Mutating a minibinder against an EfeO-type cupredoxin-like protein

Target, an EfeO-type cupredoxin-like domain-containing protein from Kiloniella, possibly one domain of it: MNLVGATGVLVASTRISTGVFVGGSTLAGLSSLTNAADNSREHTVEIRNLVFVPDVIEVCPGDKIRWINRDISPHTATALDGRWDTEELTLNQRRTLIVTKDMAGEYYCLFHPHMRGEIRLREKA

Starting binder, 82 residues: QPMTEAEYRREMAKLMREVLRRFPDNPAVREVMVREYIELMSSPDMKEALREFRELAEEAEKDPDGFVRKMREKNRAERAAQ

Co-folded model of the target and the binder:
């Protein structure tokens, strides 16, 4: 398959002009796409053995945090001040939240309140 | 059908989430309710813990300022009795 490249930025996405497109396959060009306007990051917190891993993260507003439960017990990540909550996560469920300025602080699992995590905000440089 | 301990814990967590949503701008109520929640979740009897937590939540909703004063006085009295 030659690369037309789904450069597509996608397919740019539908290039009517001349294209023949090929659904579903790859490309180096795609792998090199960057979100140049997006300095946000995605952070992963795994929940396993009754702990958040990592238990402290530094994030910027606009980043994403993904919690994934690796325990057979259900868990939540719930802000200590109540402003945000992943809701219940069963085994291998995940939930992603977008970081806002008011998410800084401690959070815990409502099923196991001794499980603590912390979100620290950092300003982008 | 009788509920399991795990089902009572789920109801406790559900109620706590409702409590936190009702008092988003009252940190004194949240502080007290978090403290009581953590204590009750260590209880050996989750059915009774749920009943007690429901009563606390109802009291906090009816009179948040009076509830906070009462619970802070209870905590001081418990420390003084040690």
């Amino acid at each position: 398959m030659n690369l037309v490249g789904a450069t597509g930025v996608l397919v740019a996405s539908t290039r009517i002009s001349t294209g023949v497109f090929v659904g579903g396959s790859t490309l180096a060009g795609l792998s090199s796409l960057t979100n140049a306007a997006d300095n946000s990051r995605e952070h992963t917190v795994e929940i396993r053995n009754l702990v958040f891993v990592p238990d402290v993260i530094e994030v910027c507003p606009g980043d994403k945090i993904r919690w994934i439960n690796r325990d057979i017990s259900p868990h939540t990540a719930t802000a200590l001040d109540g402003r945000w909550d992943t809701e219940e996560l069963t085994l291998n469920q995940r939930r992603t939240l977008i970081v806002t300025k008011d998410m800084a602080g401690e959070y815990y699992c409502l099923f196991h309140p001794h499980m603590r995590g912390e979100i620290r905000l950092r300003e982008k440089a | 059908q009788p509920m399991t301990e795990a089902e009572y814990r789920r109801e406790m967590a559900k109620l706590m989430r409702e409590v936190l949503r009702r008092f988003p701008d009252n940190p004194a109520v949240r502080e007290v309710m978090v403290r009581e929640y953590i204590e009750l979740m260590s209880s050996p009897d989750m059915k009774e813990a749920l009943r007690e937590f429901r009563e606390l939540a109802e009291e906090a909703e009816k009179d948040p300022d009076g509830f906070v004063r009462k619970m802070r006085e209870k905590n001081r009295a418990e420390r003084a009795a040690q």

The site consists mostly of target loops. Leu110, Phe111 and Pro113 form a nonpolar patch with Tyr108, which sits on a strand, while the stretch from Leu80 to Glu88 is rich in acidic residues. The binder meets this surface with helices 1 and 2.

All structures and effects on binding here are computed rather than measured, and may be mistaken. Each mutant is built on and compared with the baseline, the best design so far.

The first mutant has arginine in place of Leu20 on helix 1 and tyrosine in place of Ile38 on helix 2. The original residues touch target Gly82 and Pro113, respectively. Predicted affinity is much lower, and no reliable complex emerges. Added charge or bulk may spoil these nonpolar contacts, but the effects cannot be separated.

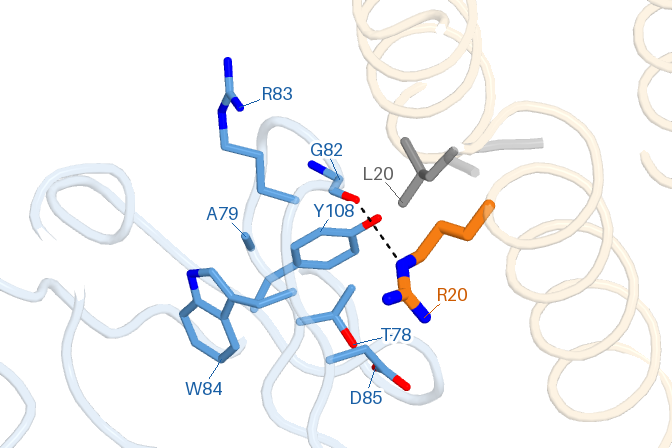
Arginine (orange) in place of binder Leu20 (gray), with target residues in blue, including Gly82, Arg83 and Asp85. Only one of the repeated predictions is pictured each time, with dashes for its possible hydrogen bonds; a bond that most other predictions lack is treated as absent in the text.

Next comes valine in place of Tyr37, a helix 2 residue that lies against target Tyr108, Leu110 and Pro113 and hydrogen bonds to the Leu110 backbone. The mutation is expected to hurt. The binder's placement becomes uncertain, plausibly because valine has neither the ring's reach nor its hydroxyl.

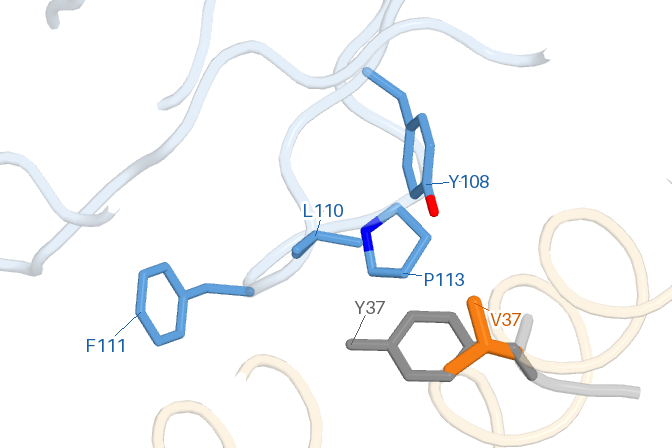
Valine in place of binder Tyr37, with target Tyr108, Leu110, Phe111 and Pro113.

Tyrosine in place of Ile38 now appears alone, changing a side chain that rests on target Pro113. Predicted affinity is lower. There is no dependable pose to inspect, though a large ring may fit this spot less well than compact isoleucine. The steeper drop in the first mutant suggests that Arg20 carries its own cost.

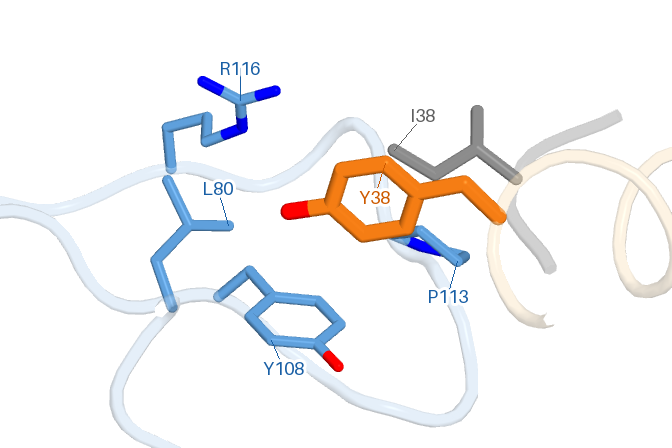
Tyrosine in place of binder Ile38, with target Leu80, Tyr108, Pro113 and Arg116.

A double mutant puts asparagine in place of Arg17 and glycine in place of Tyr37. Arg17, on helix 1, forms a salt bridge with target Asp85 and touches Glu87 and Leu110, while Tyr37 covers the nonpolar patch. The pair is expected to hurt badly. No convincing complex forms, perhaps because both helices lose their reach toward target Leu110.

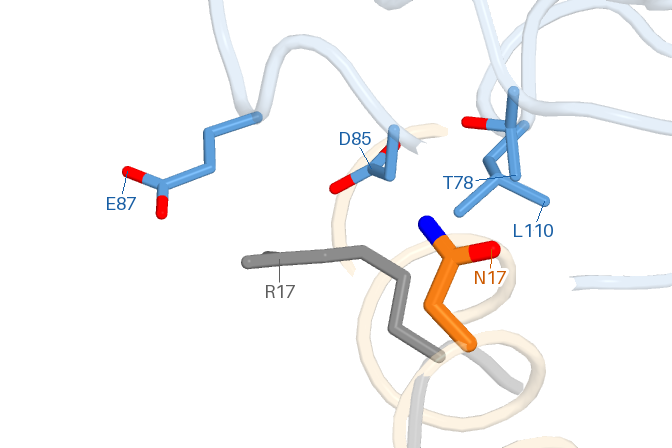
Asparagine in place of binder Arg17, overlaid on the earlier pose, with target Thr78, Asp85, Glu87 and Leu110.

On helix 2, tyrosine goes in place of Arg30, which hydrogen bonds to the backbone of target Asp81 but lies near the like charge of target Arg83. Predicted affinity is essentially unchanged, and the starting design remains the baseline. The ring settles against target Asp81 and Gly82, while binder Arg17 loses contact with Leu110. Relief from repulsion may roughly offset the lost interactions.

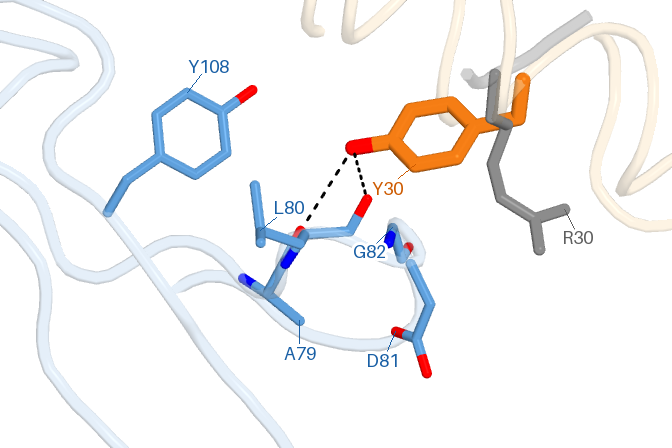
Tyrosine in place of binder Arg30, with target Leu80, Asp81 and Gly82.

Another mutant has glycine in place of both Tyr37 and Met41. The tyrosine contacts target Tyr108, Leu110 and Pro113, and the methionine, a turn further along helix 2, meets Phe111 and Pro113. Predicted affinity is lower, with no trustworthy pose. The glycines probably uncover the patch and may also loosen the helix.

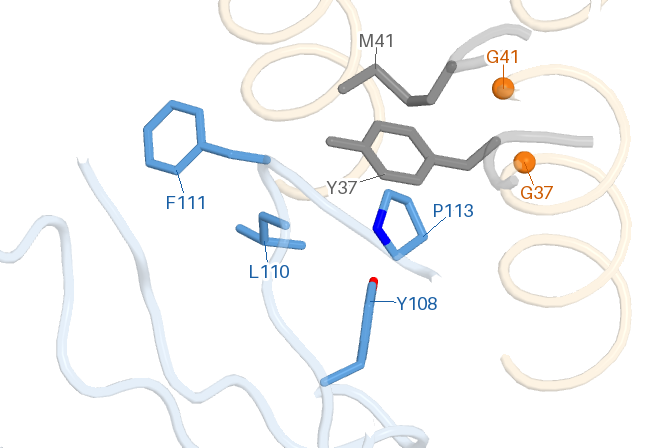
Glycines in place of binder Tyr37 and Met41, with target Tyr108, Leu110, Phe111 and Pro113.

Leucine in place of Ala13 comes with isoleucine in place of Arg30. Ala13, on helix 1, sits against target Leu110 and Phe111, and Arg30 bonds to the target's Asp81 backbone. Together they are expected to hurt. The binding geometry is unresolved. Leucine may crowd a close approach, although either mutation could be responsible.

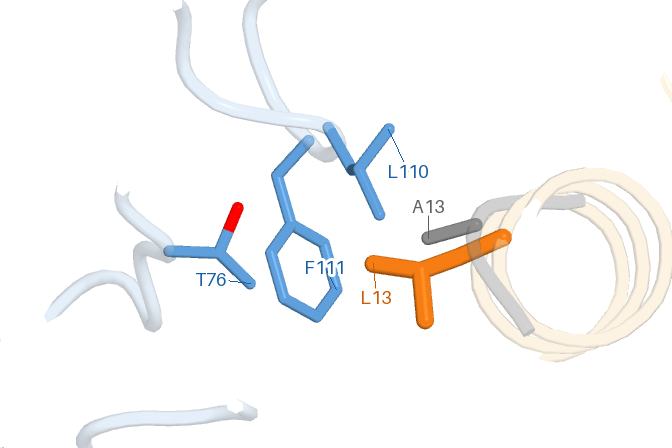
Leucine in place of binder Ala13, with target Thr76, Leu110 and Phe111.

The next mutation is threonine in place of Val34, a helix 2 residue touching target Leu80. Predicted affinity is much higher, and this mutant becomes the baseline. Thr34 lies against target Tyr108 instead. Threonine keeps valine's branched shape but exchanges a methyl for a hydroxyl, which may suit the border between nonpolar patch and polar loop. The contact change alone does not explain so large a gain.

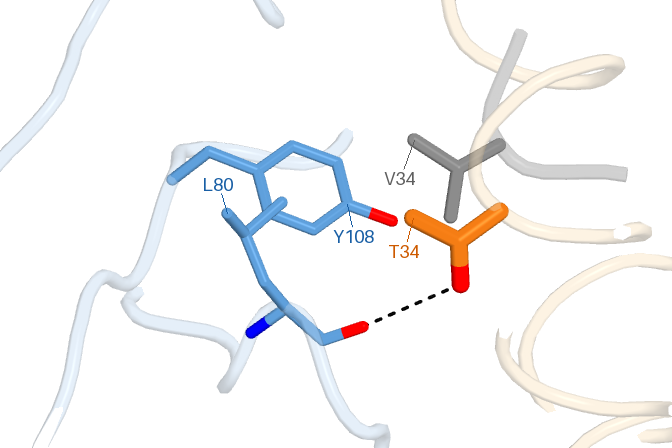
Threonine in place of binder Val34, with target Leu80 and Tyr108.

With Thr34 carried forward, tryptophan goes in place of Arg30, which still bonds to the target's Asp81 backbone near Arg83. This is expected to hurt. The indole spreads across target Asp81, Gly82 and Arg83, but the hydrogen bond is gone. Since tyrosine is tolerated in the earlier background, the larger ring system may be too bulky for this loop.

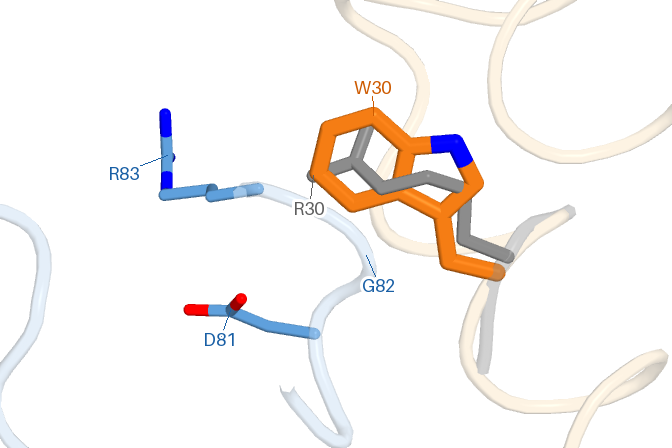
Tryptophan in place of binder Arg30, with the old binder overlaid on the new pose beside target Asp81, Gly82 and Arg83.

Leucine in place of Tyr37 replaces a residue that now touches target Tyr108 and Leu110 and bonds to the latter's backbone. The result is lower predicted affinity. Leu37 reaches only Tyr108. Binder Ile38 and Met41 lose their contacts with target Tyr108 and Phe111, respectively, although binder Arg9 picks up Phe111 and His112. Nonpolar character alone seems insufficient at position 37.

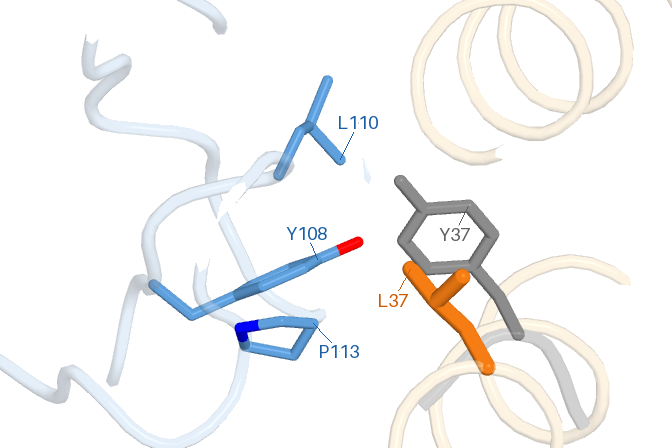
Leucine in place of binder Tyr37, with target Tyr108, Leu110 and Pro113.

Lysine in place of Met16 is paired with glutamine in place of Tyr37. Met16, on helix 1, only grazes target Tyr108 and Leu110, the residues Tyr37 rests on. Predicted affinity is far lower. Both new side chains hydrogen bond to target Tyr108. Lys16 also touches Leu110, while Gln37 keeps the backbone bond and reaches Pro113. Binder Ile38 and Met41 again lose their aromatic partners. The new bonds may not repay the cost of stripping water from polar groups on this patch, though neither mutation is isolated.

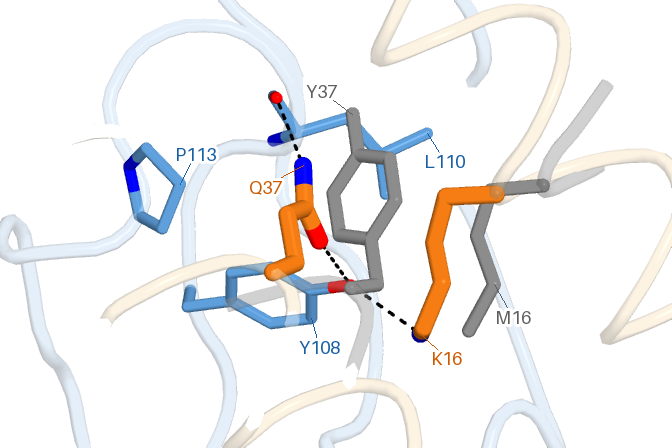
Glutamine in place of binder Tyr37 and lysine in place of Met16, with target Tyr108, Leu110 and Pro113.

Valine goes in place of Arg17, which pairs with target Asp85 and leans on Leu110. The mutation is expected to hurt considerably. Val17 makes no salt bridge and scarcely reaches Leu110. Binder Leu20 moves from target Gly82 to Asp85, and Met41 loses target Phe111. Arginine's length, its charge or both probably matter beside this acidic loop.

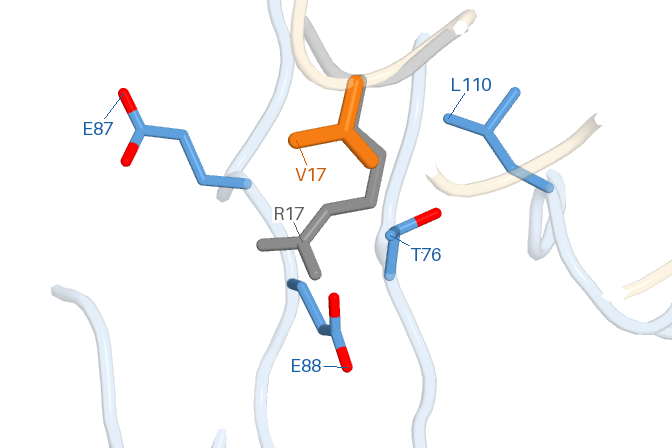
Valine in place of binder Arg17, with the old binder overlaid on the new pose beside target Thr76, Glu87, Glu88 and Leu110.

The following mutant has leucine in place of Arg30 and tyrosine in place of Asn75. Arg30 bonds to the target's Asp81 backbone near Arg83, whereas Asn75, on binder helix 4, has no lasting target contact. Predicted affinity is higher, and both mutations join the baseline. Leu30 rests on target Gly82, and Tyr75 finds no regular partner on the target. Leucine may remove repulsion without excess bulk, but an indirect contribution from Tyr75 is also possible.

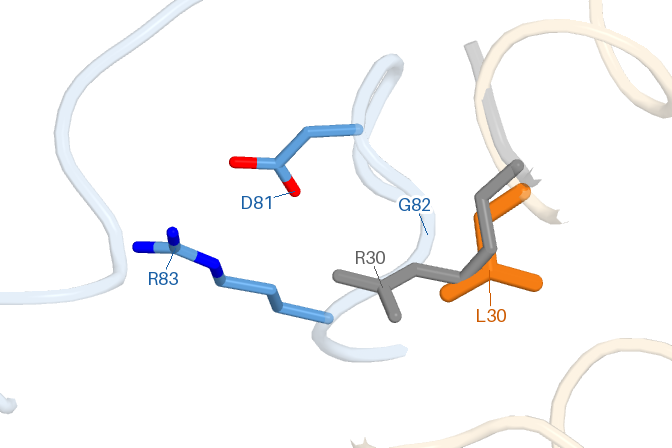
Leucine in place of binder Arg30, with target Asp81, Gly82 and Arg83.

Phenylalanine then goes in place of Ala13, whose methyl touches target Phe111 in this baseline. Predicted affinity is much lower. The ring contacts target Thr76, Glu87, Leu110 and Phe111, and the binder shifts. Despite its wider reach, the ring probably wedges helix 1 out of its preferred position.

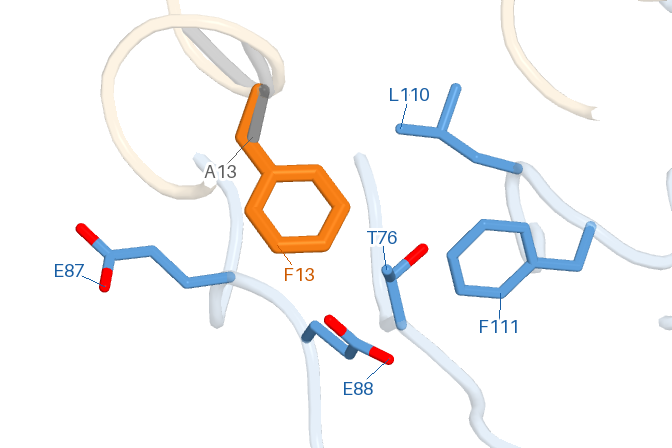
Phenylalanine in place of binder Ala13, with the old binder overlaid on the new pose beside target Thr76, Glu87, Leu110 and Phe111.

Lysine in place of Arg10 accompanies tyrosine in place of Ile38. Arg10, on helix 1, forms a salt bridge with target Glu88, and Ile38 touches target Tyr108 and Pro113. The combination is expected to hurt severely. Lys10 loses the bridge and only brushes target Phe111. Tyr38 keeps Pro113 and hydrogen bonds to target Arg116, but gives up Tyr108. Its earlier result alone suggests that this tyrosine bears part of the cost.

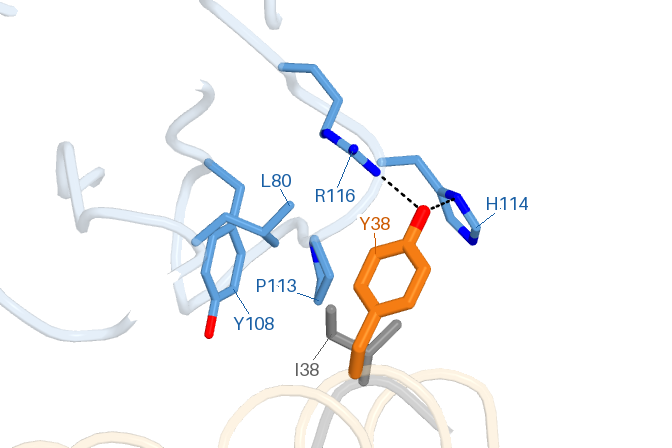
Tyrosine in place of binder Ile38, with target Tyr108, Pro113, His114 and Arg116.

Phenylalanine in place of Tyr8 removes a hydroxyl from a helix 1 residue with no persistent target contact. It is expected to help, and enters the baseline. Phe8 also stays off the interface, but its neighbour Arg9 now lies on target Phe111 and bonds to its backbone, while Arg10 loses the bridge to target Glu88. Altered packing within the binder might reposition the helix, though the contacts do not establish a cause.

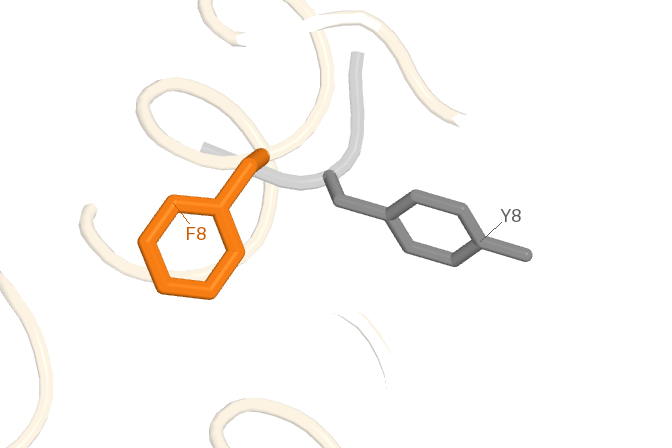
Phenylalanine in place of binder Tyr8, with no target residue near enough to draw.

Proline goes in place of Leu30, which rests on target Gly82. Predicted affinity is lower. Pro30 only skims target Asp81 and Gly82, although binder Arg10 regains its salt bridge and Thr34 bonds to the target's Leu80 backbone. Proline's short reach and constrained backbone may suit this part of helix 2 poorly.

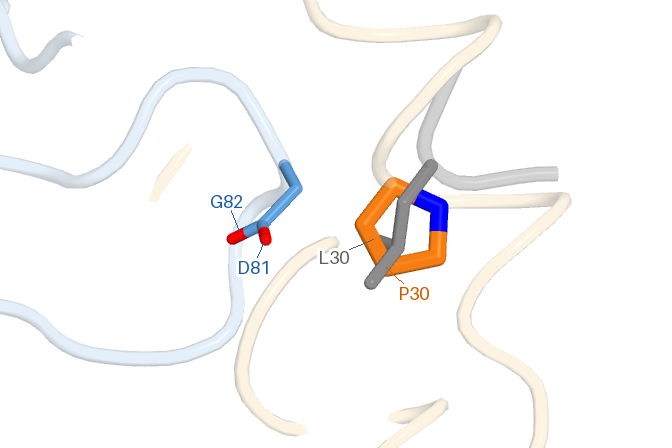
Proline in place of binder Leu30, with target Asp81 and Gly82.

Leucine in place of Ala13 returns as a single mutation, at the contact with target Phe111. It is expected to hurt greatly. Leu13 touches target Leu110 and Phe111, but the binder moves, and its Met16 and Arg17 come off Leu110 while Arg9 stops resting on Phe111. As with phenylalanine, extra volume appears to displace the surrounding contacts.

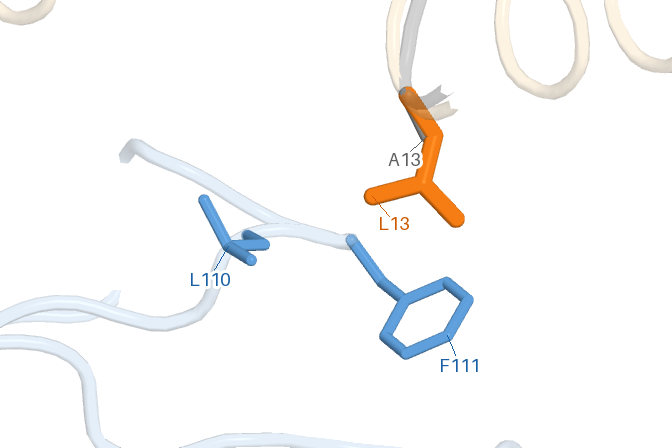
Leucine in place of binder Ala13, with the old binder overlaid on the new pose beside target Leu110 and Phe111.

The best design overall carries phenylalanine in place of Tyr8, leucine in place of Arg30, threonine in place of Val34 and tyrosine in place of Asn75. Its predicted affinity is much higher than the starting binder's, and its interface is modelled with confidence.

Final binder: QPMTEAEFRREMAKLMREVLRRFPDNPAVLEVMTREYIELMSSPDMKEALREFRELAEEAEKDPDGFVRKMREKYRAERAAQ

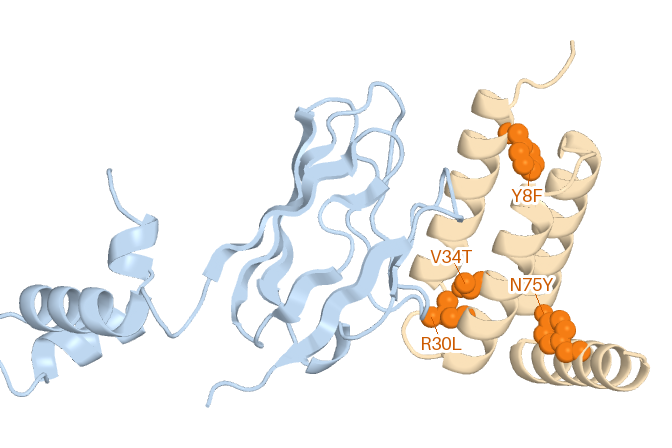
The whole final complex, with the target pale blue, the binder pale orange and side chains that differ from the start as orange spheres.

The predictions favor a binder that covers target Tyr108, Leu110, Phe111 and Pro113 with closely seated helices. On helix 2, they favor tyrosine at 37, combining an aromatic surface with a hydrogen bond to the target's Leu110 backbone. Every mutant that replaces it has lower predicted affinity. Threonine at 34, against target Tyr108, gives the clearest gain from a single mutation. Nonpolar Met41 covers target Phe111 and Pro113, though it is never changed alone, and isoleucine is preferred to tyrosine at 38.

On helix 1, the predictions favor a small residue at 13, facing target Phe111, and arginine at 17. Binder Met16 and Arg17 lie on target Leu110, and Arg9 bonds to the target's Phe111 backbone. The starting salt bridges are absent from the final model, so charge pairing alone is unlikely to carry the interface. Binder leucines 20 and 30 meet target Gly82, where a moderately sized nonpolar side chain appears suitable, although the gain with Leu30 cannot be separated from Tyr75. Phe8 suggests that positions outside the interface matter too.

The changes to avoid, by these predictions, are added bulk at binder position 13, a short side chain at 17, loss of the ring at 37, tryptophan or proline at 30, and probably positive charge at 20. Extra contacts or hydrogen bonds are not expected to help when they come at the expense of the close fit over the target's nonpolar patch.